# Fitting a nanobody to a DUF3303 protein

A tryptophan on a short stretch of helix is the most distinctive residue of this site, which also spans a longer helical face and several strands. The target is a bacterial DUF3303 domain-containing protein, and the binder is a nanobody (VHH).

Target sequence: MAQKIYKLFLIKGFTEAWYQLSKEEQTAAMVKVNAALEKVGGQRLALCDSRWASEQWPAFGVEVFPDIEAEQKHIQLLSEFDWFRYLEAMTVLGTEWQPV

Starting nanobody: EVQLVESGGGLVQPGGSLRLSCAASGRTSSILVSAWYRQAPGKGRELVAGIGRSGSTDYADSVKGRFTISRDNAKNTLYLQMNSLRPEDTAVYYCVAFTRVESDNPPFSLFLTSYWGQGTLVTVSS

Backbone model:
């Protein structure tokens, strides 16, 4: 039985390479990021402003994936357009805790 | 804030053509990209074609040369001309509008707010 995978992502910011893209190129990249999430059946549960509490991580969010294979496919899709060149971030993966 | 209504789906033979339409209403001036997605049974939603404010277009490899996305700004209507249809094009087709997430926090510019229509079914069957 596949378990949903929750991904906490913390965003430090964009790289210089991102700011060198045109506005249209940036918009196209954002659409591709959304398309990758939709293609694997992922869902963004939250997007939070953390500047009031964290100097390192101005934003974080949570996404959920139907299984680990979907999350891994998501990474593969993002890698196809060099997404990770543009963003400084970290992620933590987990499953929902189910008390007995 | 943006409402989308698709039309033009139906049953068509392989090699045939259909033109899908999507009427947009509400805050349509806020739309950055309009797109068509499709979802075949048992699969995730797939981006088919997109068109930006400048008129630049992008297509999934599986539809290049067969499908054309276009927009009539005066009518706030998005189109998808689908030619040389194949059975694997059978899906529910969705019109999608992407707007900017409003924020003074730069990382939020990664994210778009999306608005989706209810979908229109295209069946390609021999």
């Amino acid at each position: 039985m596949a378990q949903k995978i929750y991904k906490l992502f913390l965003i430090k910011g964009f790289t210089e390479a991102w700011y060198q893209l045109s506005k249209e190129e940036q918009t196209a990249a954002m659409v591709k990021v959304n398309a990758a999430l939709e293609k694997v059946g992922g869902q963004r549960l939250a997007l939070c402003d953390s500047r009031w509490a964290s100097e390192q991580w101005p934003a974080f969010g949570v996404e959920v994936f139907p299984d680990i294979e979907a999350e891994q496919k998501h990474i593969q899709l993002l890698s196809e357009f060099d997404w990770f060149r543009y963003l400084e971030a970290m992620t933590v993966l987990g499953t929902e805790w189910q008390p007995v | 804030e943006v409402q989308l209504v698709e039309s033009g789906g139906g049953l068509v033979q392989p090699g045939g053509s259909l033109r899908l339409s999507c009427a947009a209403s509400g805050r349509t001036s806020s739309i950055l990209v309009s797109a068509w997605y499709r979802q075949a049974p048992g699969k995730g939603r797939e981006l088919v074609a997109g068109i930006g404010r400048s008129g630049s277009t992008d297509y999934a490899d599986s539809v290049k040369g067969r499908f054309t996305i276009s927009r009539d700004n005066a009518k706030n209507t998005l189109y998808l001309q689908m030619n040389s249809l194949r059975p694997e094009d059978t899906a529910v087709y969705y019109c999608v509008a992407f707007t900017r997430v409003e924020s003074d926090n730069p990382p939020f510019s990664l994210f778009l707010t999306s608005y989706w229509g209810q979908g229109t079914l295209v069946t390609v069957s021999s």

Nothing here is measured: the structures are predicted, and each effect comes from comparing computed interfaces. Numbering runs sequentially along each chain, without an antibody scheme. Every swap is made in the binder and judged against the working design, the best one so far.

## CDR2 and CDR3 along the helical face

S54Y leaves predicted binding about the same. In CDR2, the serine hydrogen-bonds to target E24, whereas the tyrosine rests against it. The framework meanwhile loses some contact with target A35 and E38. The starting sequence remains the working design.

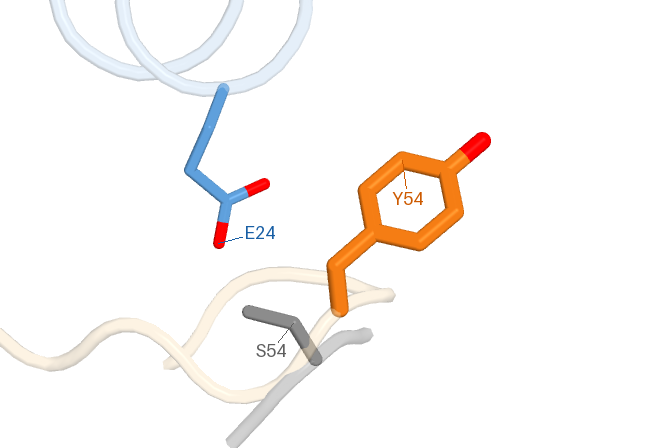
S54Y beside target E24, with the old side chain in gray, the new one in orange and the target in blue. Each close-up shows one of several predicted models, with close polar atoms joined by dashes; only those that persist from model to model count as bonds in the text.

F98Y, in CDR3, is predicted to strengthen binding greatly and is kept. Either ring lies against target V31 and N34, so local contacts do not explain the gain. Elsewhere, framework R45 gains packing and a backbone hydrogen bond with target E38, while binder P107 and L110 lose some contacts. The added hydroxyl may shift how the nanobody sits.

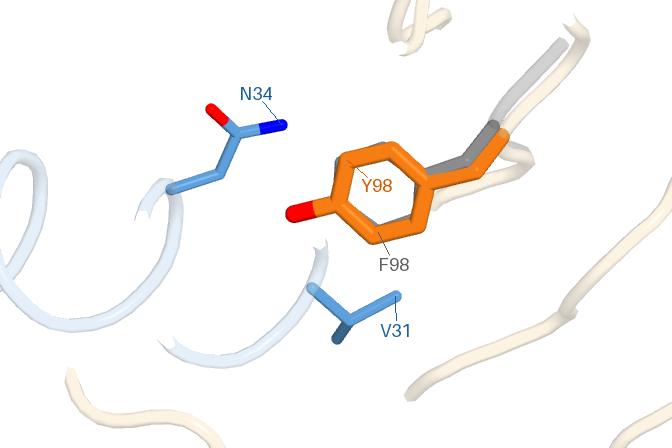
F98Y with target V31 and N34.

## CDR3 over the strands and nearby loops

With P107I and L110F, predicted binding is stronger, and both swaps join the working design. The proline touches target I11 and A59; isoleucine also reaches G13, F14 and P58. At 110, phenylalanine keeps leucine's contacts with target F14 and W18 and adds Y19 and Q26. Fuller coverage of this largely nonpolar surface probably helps, though neither swap is isolated.

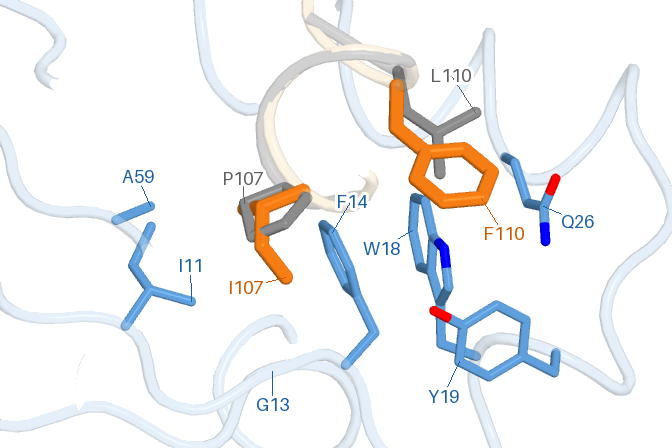
P107I and L110F among target I11, G13, F14, W18, Y19, Q26 and A59.

S54N with N105D ranks about the same and is not kept. Binder N54 only grazes target E24. Binder D105 trades hydrogen bonds to target D49 and the P58 backbone for a salt bridge with R51, but sits near the like charge of D49. Binder D104 loses its own bridge to R51, so gains and losses may cancel.

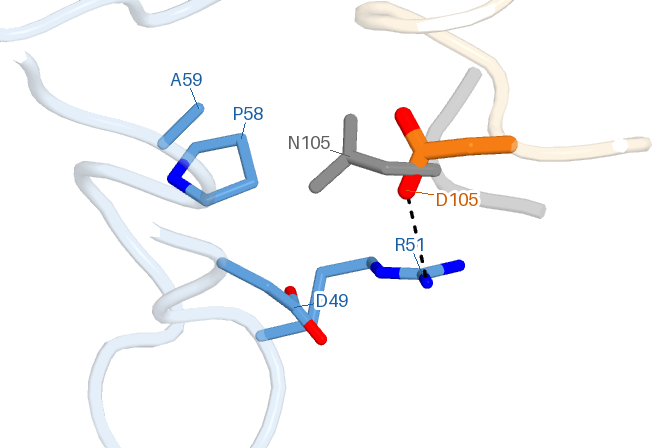
N105D near target D49, R51, P58 and A59.

The predicted effect of S54G with I107G is strongly negative. Glycine at 54 gives up the hydrogen bond to target E24. At 107, broad contact shrinks to a faint brush with target I11 and A59. Since other swaps at 54 are tolerated, the likelier cause is the missing isoleucine side chain, perhaps compounded by a more flexible loop.

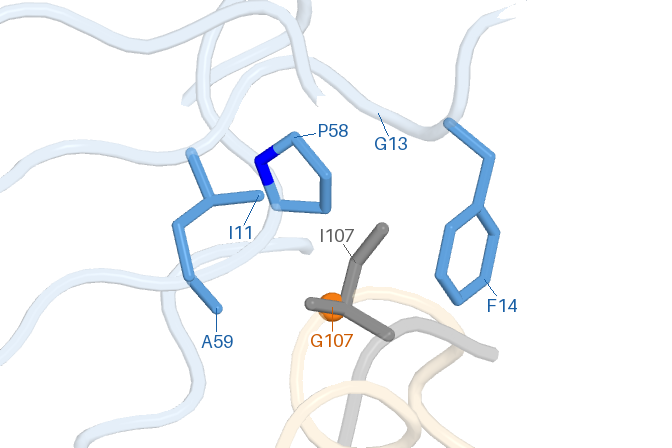
I107G with target I11, G13, F14, P58 and A59.

I107V with F110L ranks worse. Valine, one carbon shorter, holds target I11, P58 and A59 but no longer reaches G13 or F14. Leucine at 110 retains target F14 and lets go of W18, Y19 and Q26. Both side chains cover less surface, and either could account for the decline.

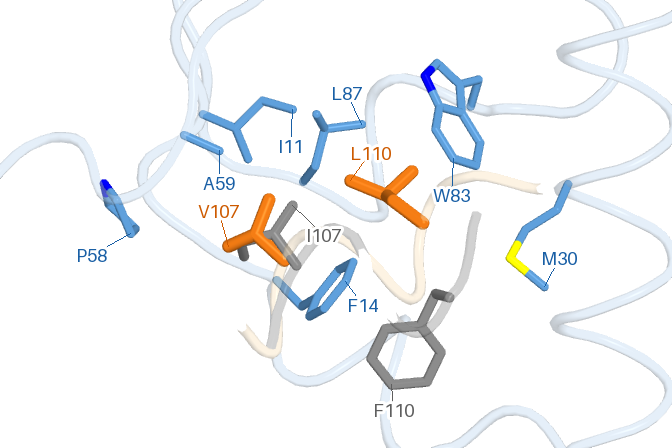
I107V and F110L amid target I11, F14, M30, P58, A59, W83 and L87.

S56H with F108H is predicted to be harmless, and the working design stands. Either residue at 56 scarcely meets target E24. Histidine at 108 stays against target L47 and C48, exchanges A59 for D49, and hydrogen-bonds to the C48 backbone. That bond may compensate for a less hydrophobic ring.

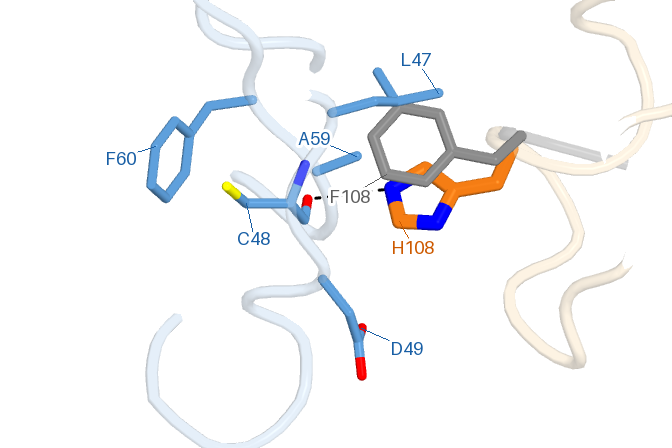
F108H beside target L47, C48, D49, A59 and F60.

## CDR2 and the hydrophobic stretch of CDR3

G52F with F108L is predicted to be helpful, and both are carried forward. Where glycine makes no lasting contact, binder F52 lies across target E24, T27 and A28. Leucine at 108 preserves the contacts with target L47, C48 and A59 and adds D49. The gain could come from new helix coverage, a better fit on the strands, or both.

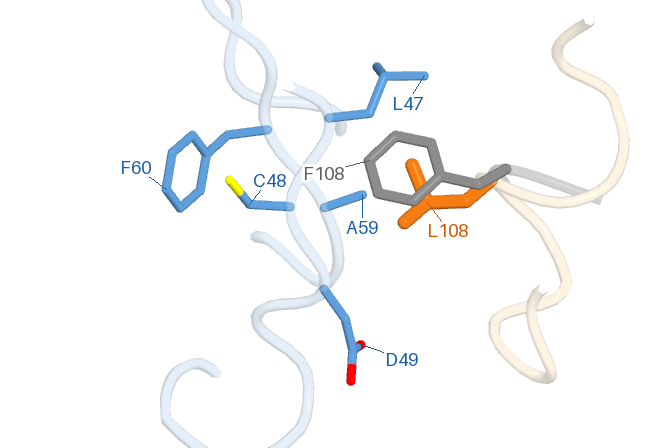
F108L beside target L47, C48, D49, A59 and F60.

Predicted binding is weaker with F52I and F111A. Isoleucine at 52 keeps only target E24. Binder F111 spans target I11, F14, M30, R44 and L47, linking strands and helix, whereas alanine just skims M30 and L47. Removing the ring plausibly leaves a hydrophobic gap, although the swap at 52 may contribute.

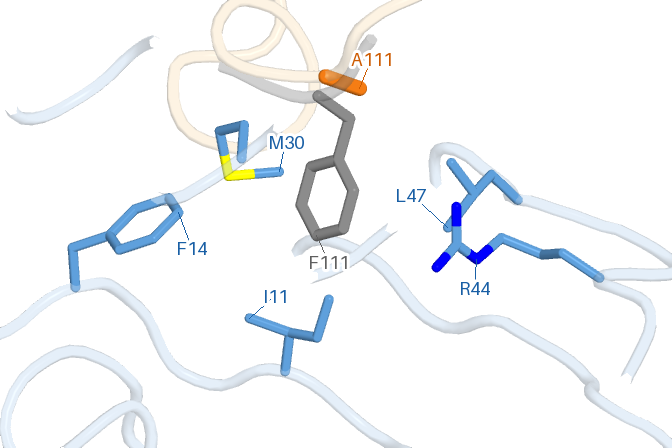
F111A among target I11, F14, M30, R44 and L47.

I107M with F111M is predicted to weaken binding. Methionine at 107 covers much the same ground as isoleucine, exchanging target A59 for F14. At 111 it retains target M30 and L47 but loses I11, F14 and R44. Both replacements are hydrophobic, which suggests that shape matters too: a flexible chain need not fill the space of a branch or ring.

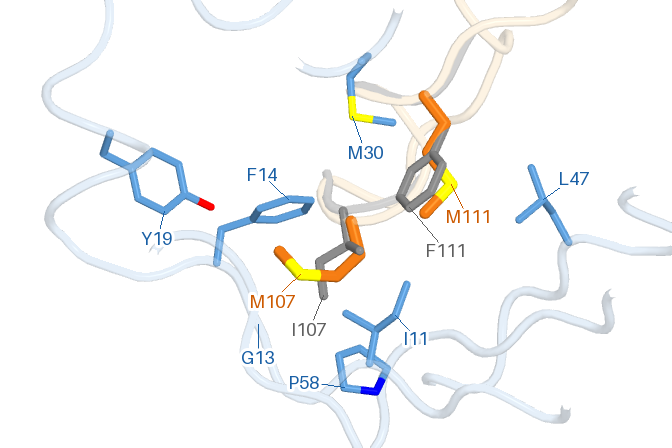
I107M and F111M with target I11, G13, F14, Y19, M30, L47 and P58.

## The helical face and the charged rim

Y98Q with D104E has a neutral predicted effect and is not adopted. Glutamine makes only slight contact with target V31 and N34, and glutamate loses aspartate's salt bridge to target R51. Binder L112 gains a backbone hydrogen bond to target N34. Tyrosine and glutamine both have a polar tip that phenylalanine lacks, so polarity may matter more than a ring at 98.

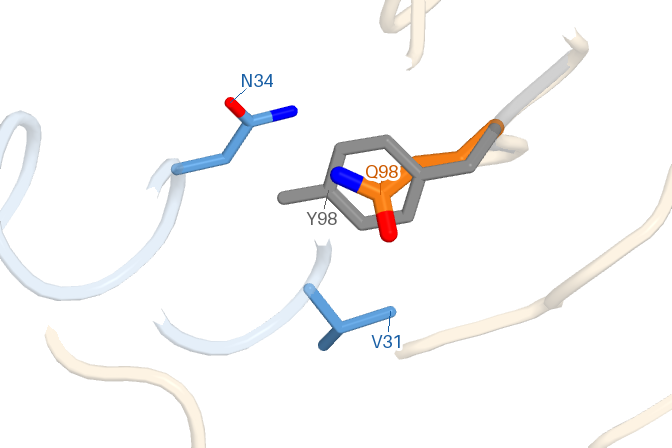
Y98Q with target V31 and N34.

S56G ranks level with the working design, which keeps its serine. Glycine removes a hydrogen bond to target E24, and no other contact changes. Such a bond may be worth little when water can satisfy the same groups.

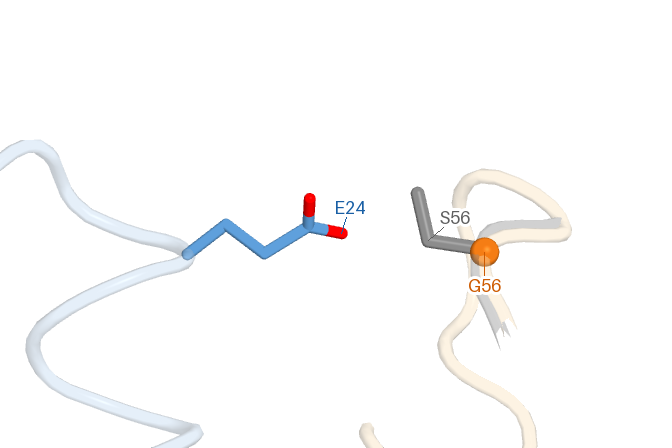
S56G near target E24.

F52L with V101I makes little difference to predicted binding, and neither is retained. Leucine touches target E24 but not T27 or A28, while either residue at 101 hardly reaches target L47. The wider reach of binder F52 thus seems dispensable. By inference, F111A is the likelier source of the loss in its earlier pairing with F52I.

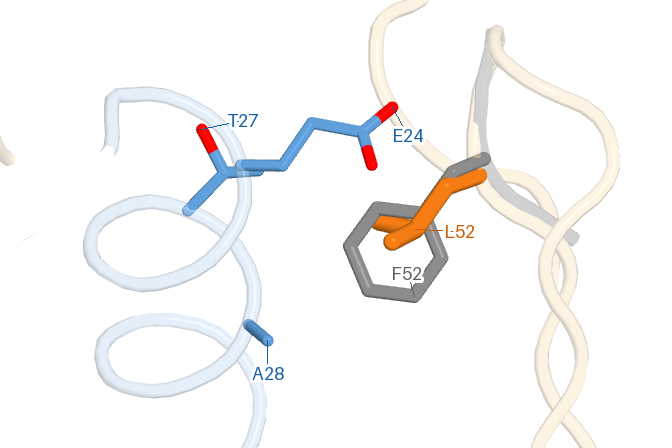
F52L with target E24, T27 and A28.

D104N with L112W is predicted to be harmful. Asparagine replaces the salt bridge to target R51 with a hydrogen bond. Tryptophan keeps leucine's contacts with target M30 and V31 and adds T27, but binder S54, Y98 and F110 lose contacts with target E24, V31 and Q26, respectively. Its bulk may unseat other parts of the interface, though the lost charge could also matter.

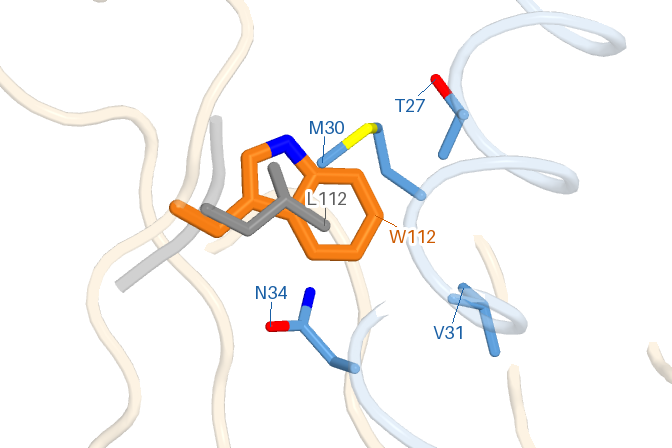
L112W beside target T27, M30, V31 and N34.

## The aromatic patch around target W18

R100Q with F110V is predicted to be harmless but brings no gain to keep. Binder R100 has only a glancing contact with target T27 to lose. Valine at 110 stays on target F14 and W18, leaves Y19 and Q26, and picks up M30. A ring appears optional here, which points toward position 107 in the earlier designs that change both.

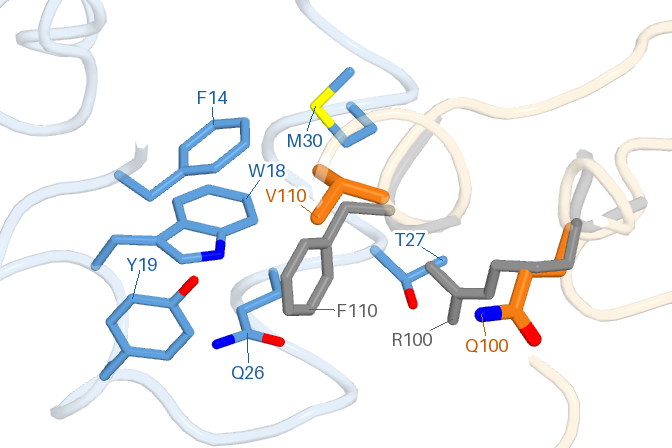
F110V and R100Q with target F14, W18, Y19, Q26, T27 and M30.

With S56H and F110Y, predicted binding is essentially unchanged. Histidine gives up serine's hydrogen bond to target E24. Tyrosine meets target F14, W18, Y19 and Q26 just as phenylalanine does, so the patch seems to accept a hydroxyl without rewarding it.

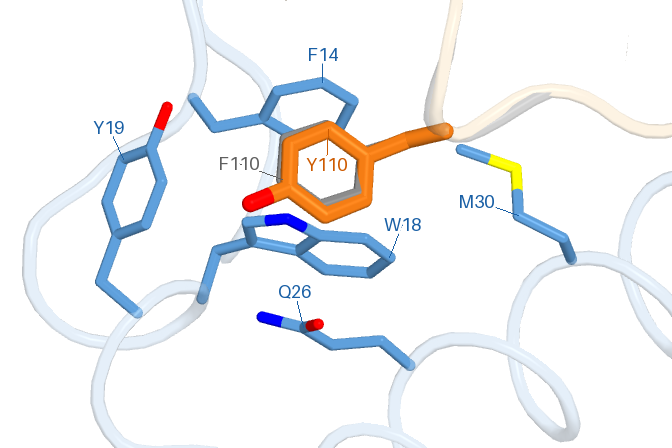
F110Y among target F14, W18, Y19, Q26 and M30.

## The interface as a whole

The best design overall carries G52F, F98Y, P107I, F108L and L110F. It ranks far better than the start, and its interface is predicted with confidence.

Final nanobody: EVQLVESGGGLVQPGGSLRLSCAASGRTSSILVSAWYRQAPGKGRELVAGIFRSGSTDYADSVKGRFTISRDNAKNTLYLQMNSLRPEDTAVYYCVAYTRVESDNPILSFFLTSYWGQGTLVTVSS

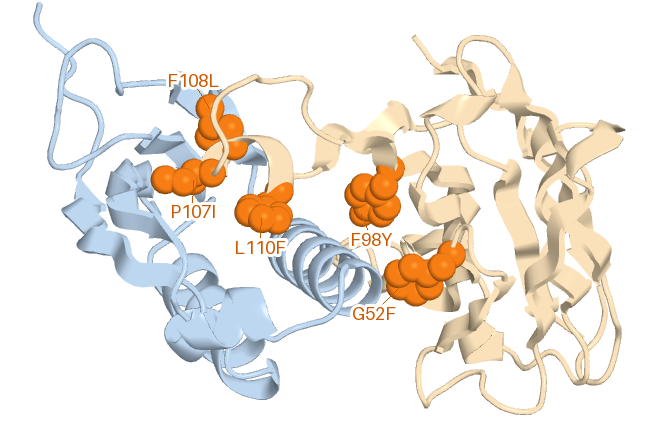
The final complex, with the target in pale blue, the binder in pale orange and side chains that differ from the start as orange spheres.

The predictions favor a hydrophobic CDR3 shaped to the target's strands and adjoining helices. They point to isoleucine at binder 107, over target I11, G13, P58 and A59, and phenylalanine at 111, between target M30 and the strands, although both preferences rest on paired swaps. The clearest single gain is tyrosine over phenylalanine at 98, beside target V31 and N34, where polar glutamine also appears acceptable.

Other binder positions allow more choice. Leucine suits 108, and phenylalanine, tyrosine or valine can cover the aromatic patch from 110. Position 52 accepts phenylalanine or leucine. The hydrogen bonds to target E24 and the exact pairing with target R51 seem to count for less.

The predictions argue against shrinking 107 or 111, replacing both with methionine, or combining tryptophan at 112 with asparagine at 104. On this target they favor well-fitted nonpolar side chains over bulk alone.